The starting design was a nanobody set against a leucine-rich repeat (LRR) protein from Pleionea mediterranea, with CDR3 lying across the target's strands and CDR2 on the adjoining loops.

Target sequence: MAALNSSVMNEIILKDAKDNDFLELAGKAIGKISTDGSNAGITDAALAVVSQIVGLQELDLEWADRITDTGLGYLSDARSLRYLDISFCKGLTSAGIDKLKSKRPDLEIES

Starting nanobody: QVQLVESGGGLVQAGDSLRLSCAASGLTVEDSRMGWFRQAPGREREFVASIFPSGGTRYGTDSVKGRFAISRDNAKNTMYLQMNSLKPEDTAVYYCAAKEIRRFASGYAYWGQGTQVTVSS

Residues are numbered sequentially along each chain. All structures were modeled, so every binding effect here is a prediction rather than a measurement. In CDR1, the binder's Arg33 formed salt bridges with target Asp60 and Glu62, while its framework Phe47 rested against target Trp63.

The first step, K99P+F104D, changed CDR3, where Lys99 paired with target Asp85 and Phe104 covered target Lys32, Glu58, Leu59, Asp60 and Tyr83. With these substitutions, the binder was predicted to hold the target less firmly. No reliable pose emerged. Removing a positive charge and adding a negative one probably suited these acidic strands poorly.

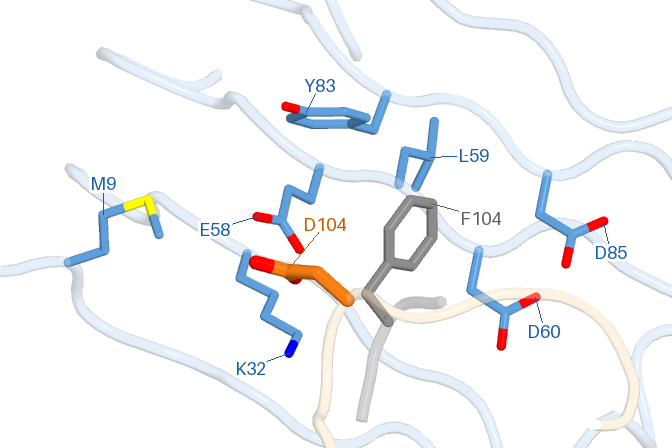
F104D overlaid on the earlier pose near target Lys32, Glu58 and Asp60, with the old side chain gray, the new orange and target residues blue. Dashes in these pictures mark polar contacts in a single prediction; some don't hold up in repeat predictions, and the text doesn't count them.

In F52D+Y108D, CDR2's Phe52 had lain against target Asp36, Gly37, Ser38 and Trp63, while CDR3's Tyr108 grazed target Trp63 and Phe88. The pair seemed to diminish predicted affinity. The binder's placement was uncertain, though repulsion between Asp52 and target Asp36 was plausible.

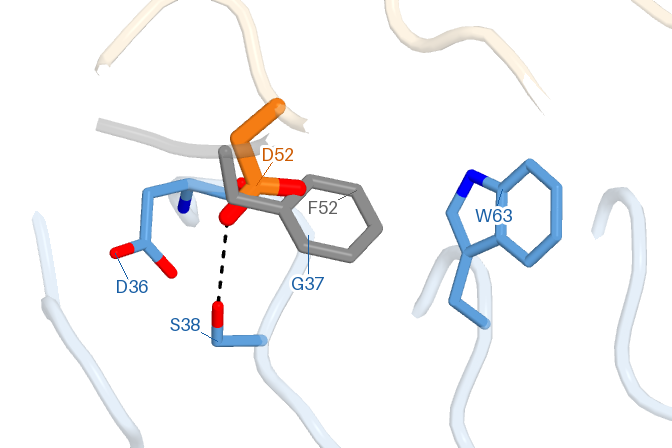
F52D beside target Asp36, Gly37, Ser38 and Trp63.

S54G+G107F replaced CDR2's Ser54, hydrogen-bonded to target Asp36, and CDR3's Gly107, which brushed target Glu110. This form was expected to grip the target less tightly. It had no dependable pose, so the lost hydroxyl and added bulk were only possible causes.

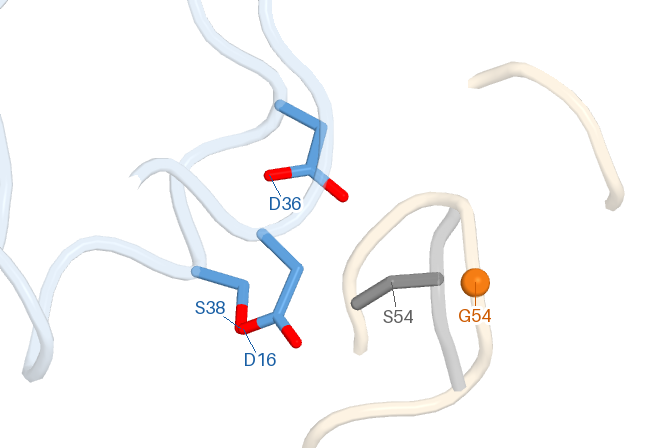
S54G overlaid on the earlier pose near target Asp36 and Ser38.

K99Y+G107K exchanged the lysine paired with target Asp85 and the glycine near target Glu110. The modeled binder held the target less firmly, and the starting design remained the current lead. Its position was unresolved, but a lysine elsewhere in CDR3 apparently could not stand in for Lys99.

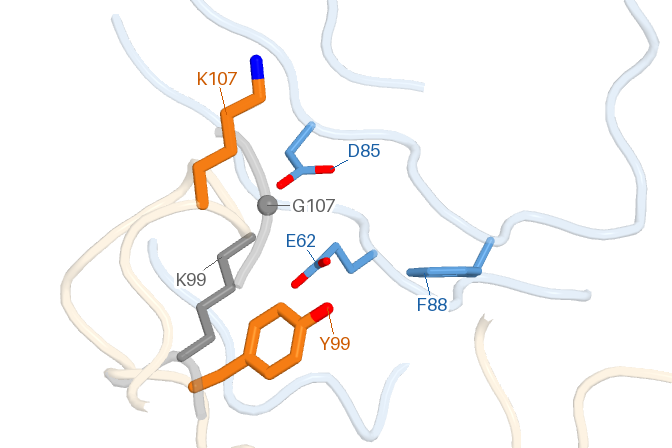
K99Y+G107K with target Glu62, Asp85 and Phe88.

G56P+R58H altered CDR2, where Gly56 had no steady contact and Arg58 leaned on target Trp63 and paired with target Asp65. The substitutions seemed to enhance predicted affinity and gave the new current lead. The pose shifted: His58 kept the Trp63 contact and hydrogen-bonded to the backbone of target Gly37, while Pro56 skimmed target Asp36 and Ser38. The binder's Arg102 lost its backbone bond to target Lys32. A compact polar ring may have fitted this loop well, or proline may have steadied CDR2.

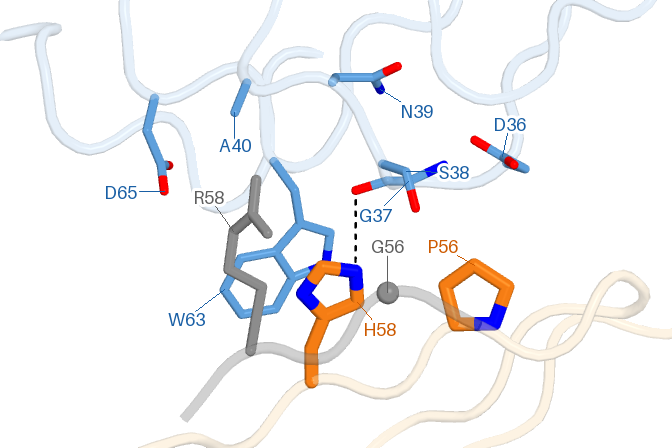
G56P+R58H near target Gly37, Ser38, Trp63 and Asp65.

R33L+K99R came next. Arg33 bonded to the target's Thr35 backbone, Asp60 and Glu62, and Lys99 now paired with target Glu62 and Asp85. This form was computed to grip far less tightly. Arg99 preserved the salt bridges, but Leu33 hardly reached Glu62, suggesting that the acidic patch had lost a needed partner.

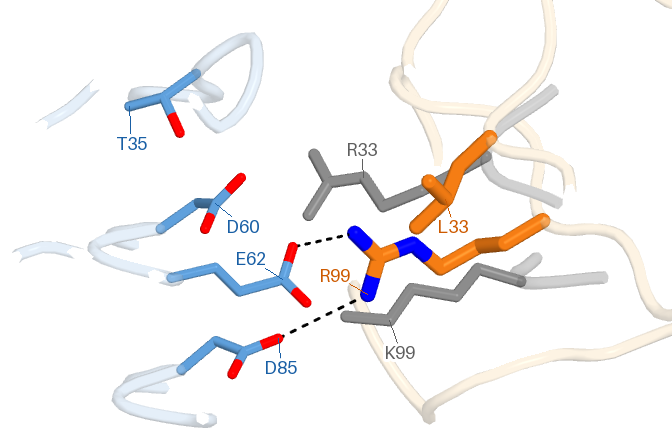
R33L+K99R among target Thr35, Asp60, Glu62 and Asp85.

H58F+R102L replaced the histidine contacting target Gly37 and Trp63, and a CDR3 arginine that only grazed target Lys32. The binder was predicted to hold the target much less firmly. No trustworthy pose resulted. Phenylalanine could not supply histidine's hydrogen bond, though losing Arg102's charge may also have mattered.

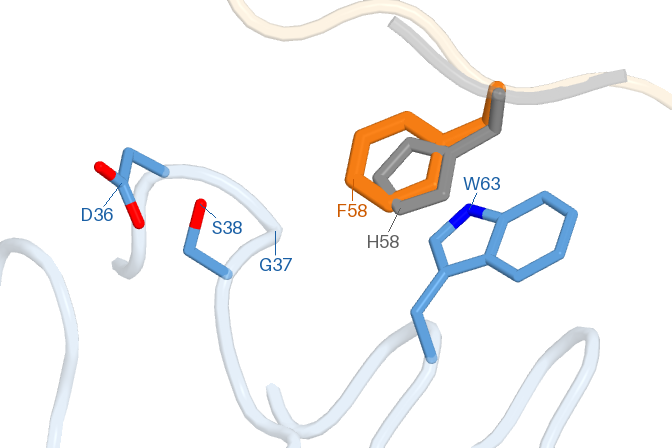
H58F beside target Gly37 and Trp63.

Before F104H+G107N, Phe104 rested on target Arg82 and Tyr83, and Gly107 lightly touched target Tyr83 and Glu110. The substitutions seemed to lower modeled affinity. His104 lay against target Glu58 instead, and Asn107 only brushed Glu110. The more polar ring perhaps made a poorer cover for the strands.

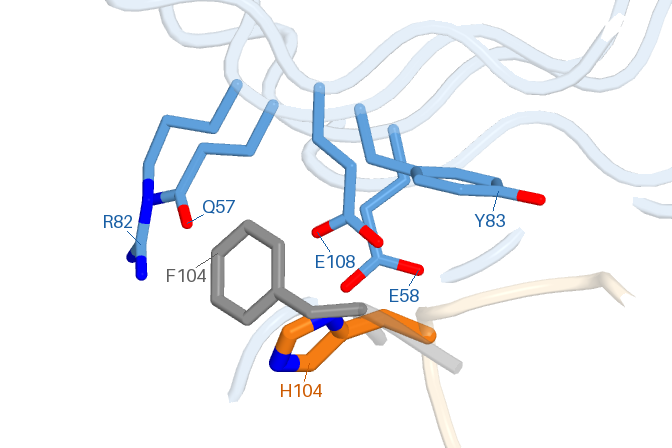
F104H near target Glu58, Arg82 and Tyr83.

H58Y+R102P revisited the histidine at target Gly37 and Trp63 and the arginine near target Lys32. The resulting form was expected to grip far less tightly. The model could not place it with confidence. Tyrosine may have been too long for the histidine's site, or proline may have distorted CDR3.

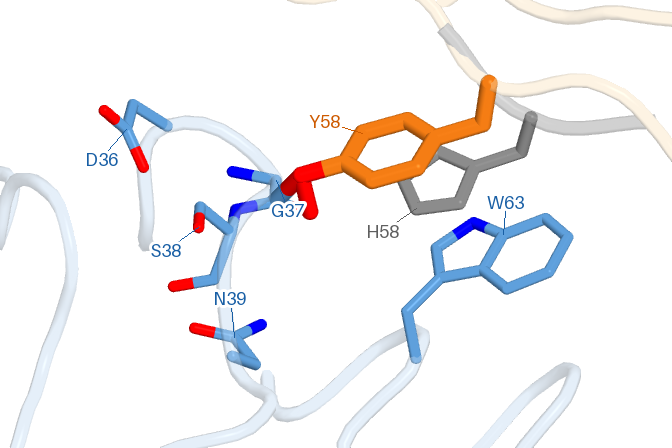
H58Y beside target Gly37, Ser38 and Trp63.

P53W+P56V exchanged CDR2's prolines, of which Pro53 had no steady contact and Pro56 skimmed target Asp36 and Ser38. With these, the binder was predicted to hold the target more firmly, and it became the current lead. Val56 settled against target Gly37 and Ser38, Trp53 just reached target Thr35, and the binder's Ser54 moved its hydrogen bond to the backbone of target Asp36. Closer coverage of this loop probably helped.

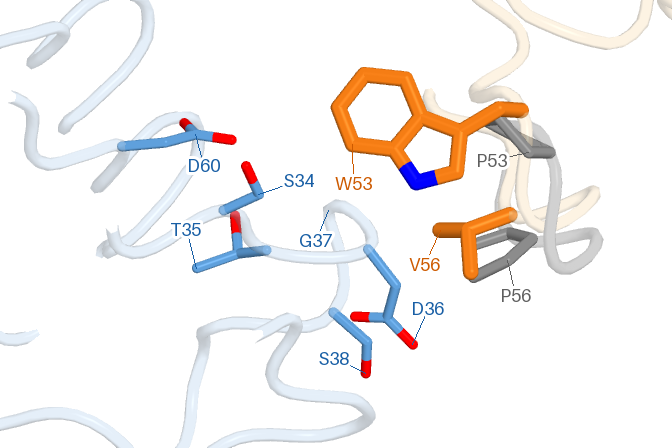
P53W+P56V along target Thr35, Asp36, Gly37 and Ser38.

In Y59L+F104H, CDR2's Tyr59 had grazed target Trp63, and Phe104 had lain on target Glu58 and Tyr83. The pair seemed to diminish predicted affinity sharply. Leu59 stayed marginal, His104 merely brushed target Glu108, and the binder's Val56 left target Gly37. Histidine again appeared to cover the strands poorly.

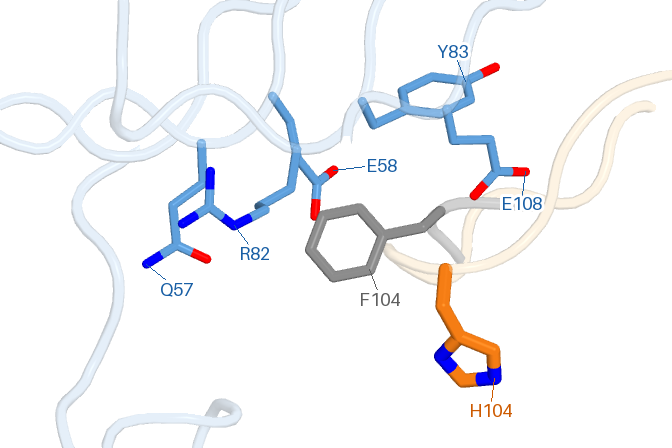
F104H with target Glu58, Tyr83 and Glu108.

F52S+F104I replaced Phe52, which touched target Asp36, Gly37, Glu62 and Trp63, and Phe104, on target Glu58 and Tyr83. This form was computed to grip far more tightly and became the current lead. Ser52 hydrogen-bonded to the backbone of target Asp36. Ile104 nestled against target Lys32, Glu58, Leu59 and Asp60, with a backbone hydrogen bond to Glu58. The binder's Trp53 gained a bond to target Thr35's backbone, and its Arg103 met target Tyr83. Smaller side chains may have let both loops sit closer, though neither substitution was tested alone.

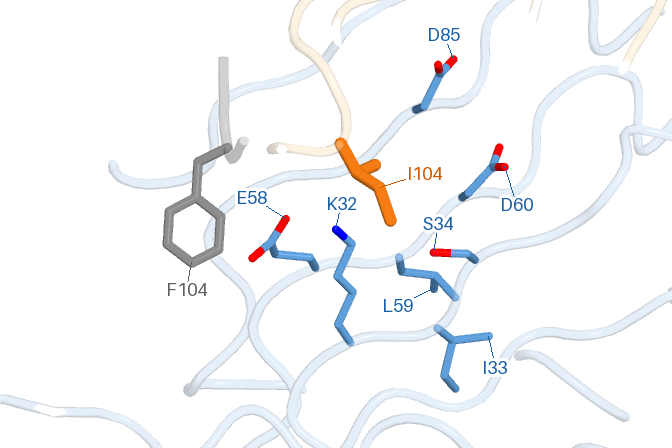
F104I near target Lys32, Glu58, Leu59 and Asp60, with the old binder overlaid on the new pose.

I104M+A105P changed that isoleucine, seated between target Lys32 and Asp60, and CDR3's Ala105, which touched target Tyr83 and Leu84. The modeled binder held the target less firmly. Met104 lay on target Glu58 and Tyr83 without the backbone bond, and Pro105 traded Leu84 for target Glu108. Either flexible methionine or rigid proline could have unseated the loop.

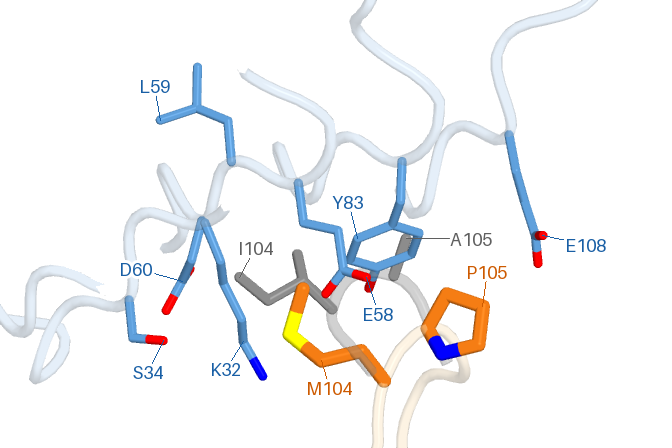
I104M+A105P near target Glu58, Tyr83 and Glu108.

R102Y+I104L replaced Arg102, in light contact with target Lys32 and Glu58, and Ile104, backbone-bonded to Glu58. The substitutions seemed to cut predicted affinity greatly. Tyr102 met target Ile13 and bonded to Lys32 through the backbone, while Leu104 moved its backbone bond to target Tyr83. The binder's Trp53 lost target Thr35, and its Arg103 lost Tyr83. The new contacts apparently did not repay that rearrangement or the missing charge.

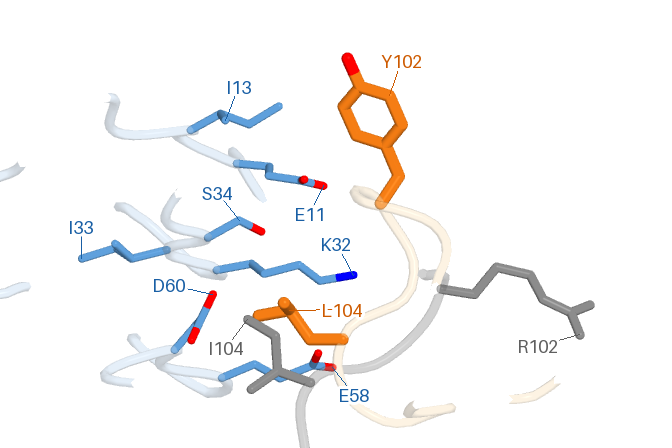
R102Y+I104L near target Ile13, Lys32, Ser34 and Glu58.

I104Y+S106T exchanged the isoleucine on target Lys32, Glu58, Leu59 and Asp60, and CDR3's Ser106, which brushed target Glu110. This form was expected to grip less tightly. Tyr104 rested only on target Tyr83, Thr106 remained peripheral, and neighboring Arg103 and Ala105 lost contacts. The ring was probably too bulky for isoleucine's seat.

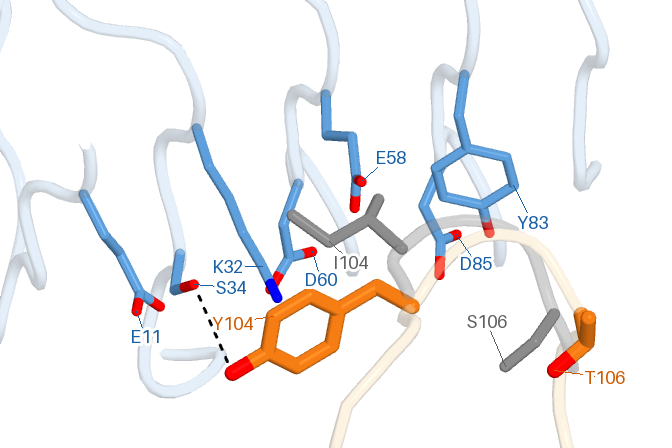
I104Y+S106T with target Lys32, Glu58, Asp60 and Tyr83.

R33K+H58M replaced Arg33, paired with target Glu62, and His58, which contacted target Gly37 and Trp63. The binder was predicted to hold the target far less firmly. Lys33 kept the salt bridge and Met58 still touched Trp63, but the hydrogen bond to Gly37 disappeared, as did Trp53's to target Thr35. Those lost backbone anchors likely contributed.

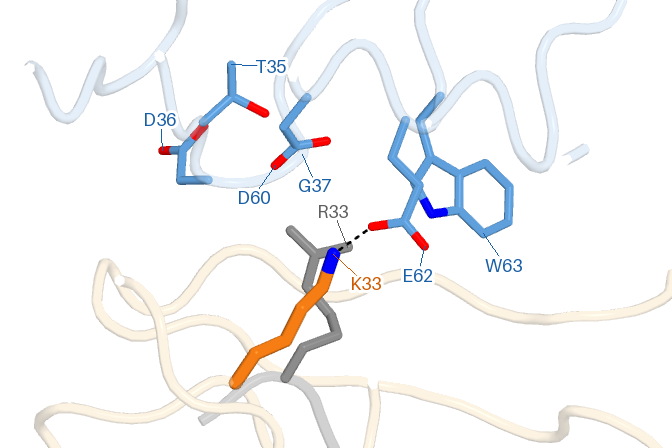
R33K near target Asp60 and Glu62.

R33K+H58R altered the same partners of target Glu62, Gly37 and Trp63. It seemed to diminish predicted affinity, though less severely. Lys33 and Arg58 kept those contacts, and the retained Gly37 bond may explain the milder loss. Elsewhere, the binder's Ile101 and Trp53 gained contacts, but its Ile104 lost the bond to target Glu58, hinting at a displaced CDR3.

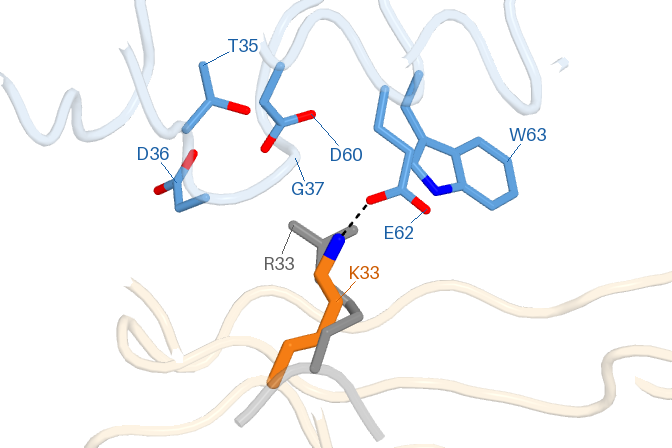
R33K with target Thr35, Asp60 and Glu62.

The best design overall was the F52S+F104I lead, carrying F52S+P53W+G56V+R58H+F104I relative to the start. It was predicted to bind far better than the starting nanobody, with a confidently modeled interface.

Final sequence: QVQLVESGGGLVQAGDSLRLSCAASGLTVEDSRMGWFRQAPGREREFVASISWSGVTHYGTDSVKGRFAISRDNAKNTMYLQMNSLKPEDTAVYYCAAKEIRRIASGYAYWGQGTQVTVSS

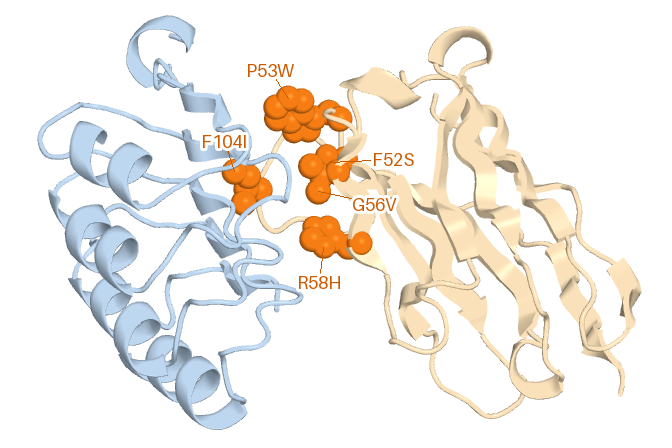
The final complex, with the target pale blue, the binder pale orange and side chains that differ from the start as orange spheres.

The predictions favored a binder that answered the target's acidic face with positive charge: Arg33 at target Glu62, Lys99 at Glu62 and Asp85, and Arg103 at Glu108. Along the target's Thr35 to Ser38 stretch, they favored small hydroxyl side chains at binder positions 52 and 54, a broad tryptophan at 53 that also reached target Ile13 and Lys15, and a compact valine at 56. At 58, they preferred histidine, which combined a hydrogen bond to target Gly37 with contact on Trp63, beside framework Phe47. On the strands, they favored a compact, beta-branched isoleucine at 104, with alanine next to it.

Since substitutions came in pairs, these preferences were inferences. The predictions argued against adding acidic residues, removing the charge at binder positions 33 or 99, replacing Arg102 despite its slight contact, putting a nonpolar or larger aromatic side chain at 58, and exchanging Ile104 for a ring or a differently shaped hydrophobic residue.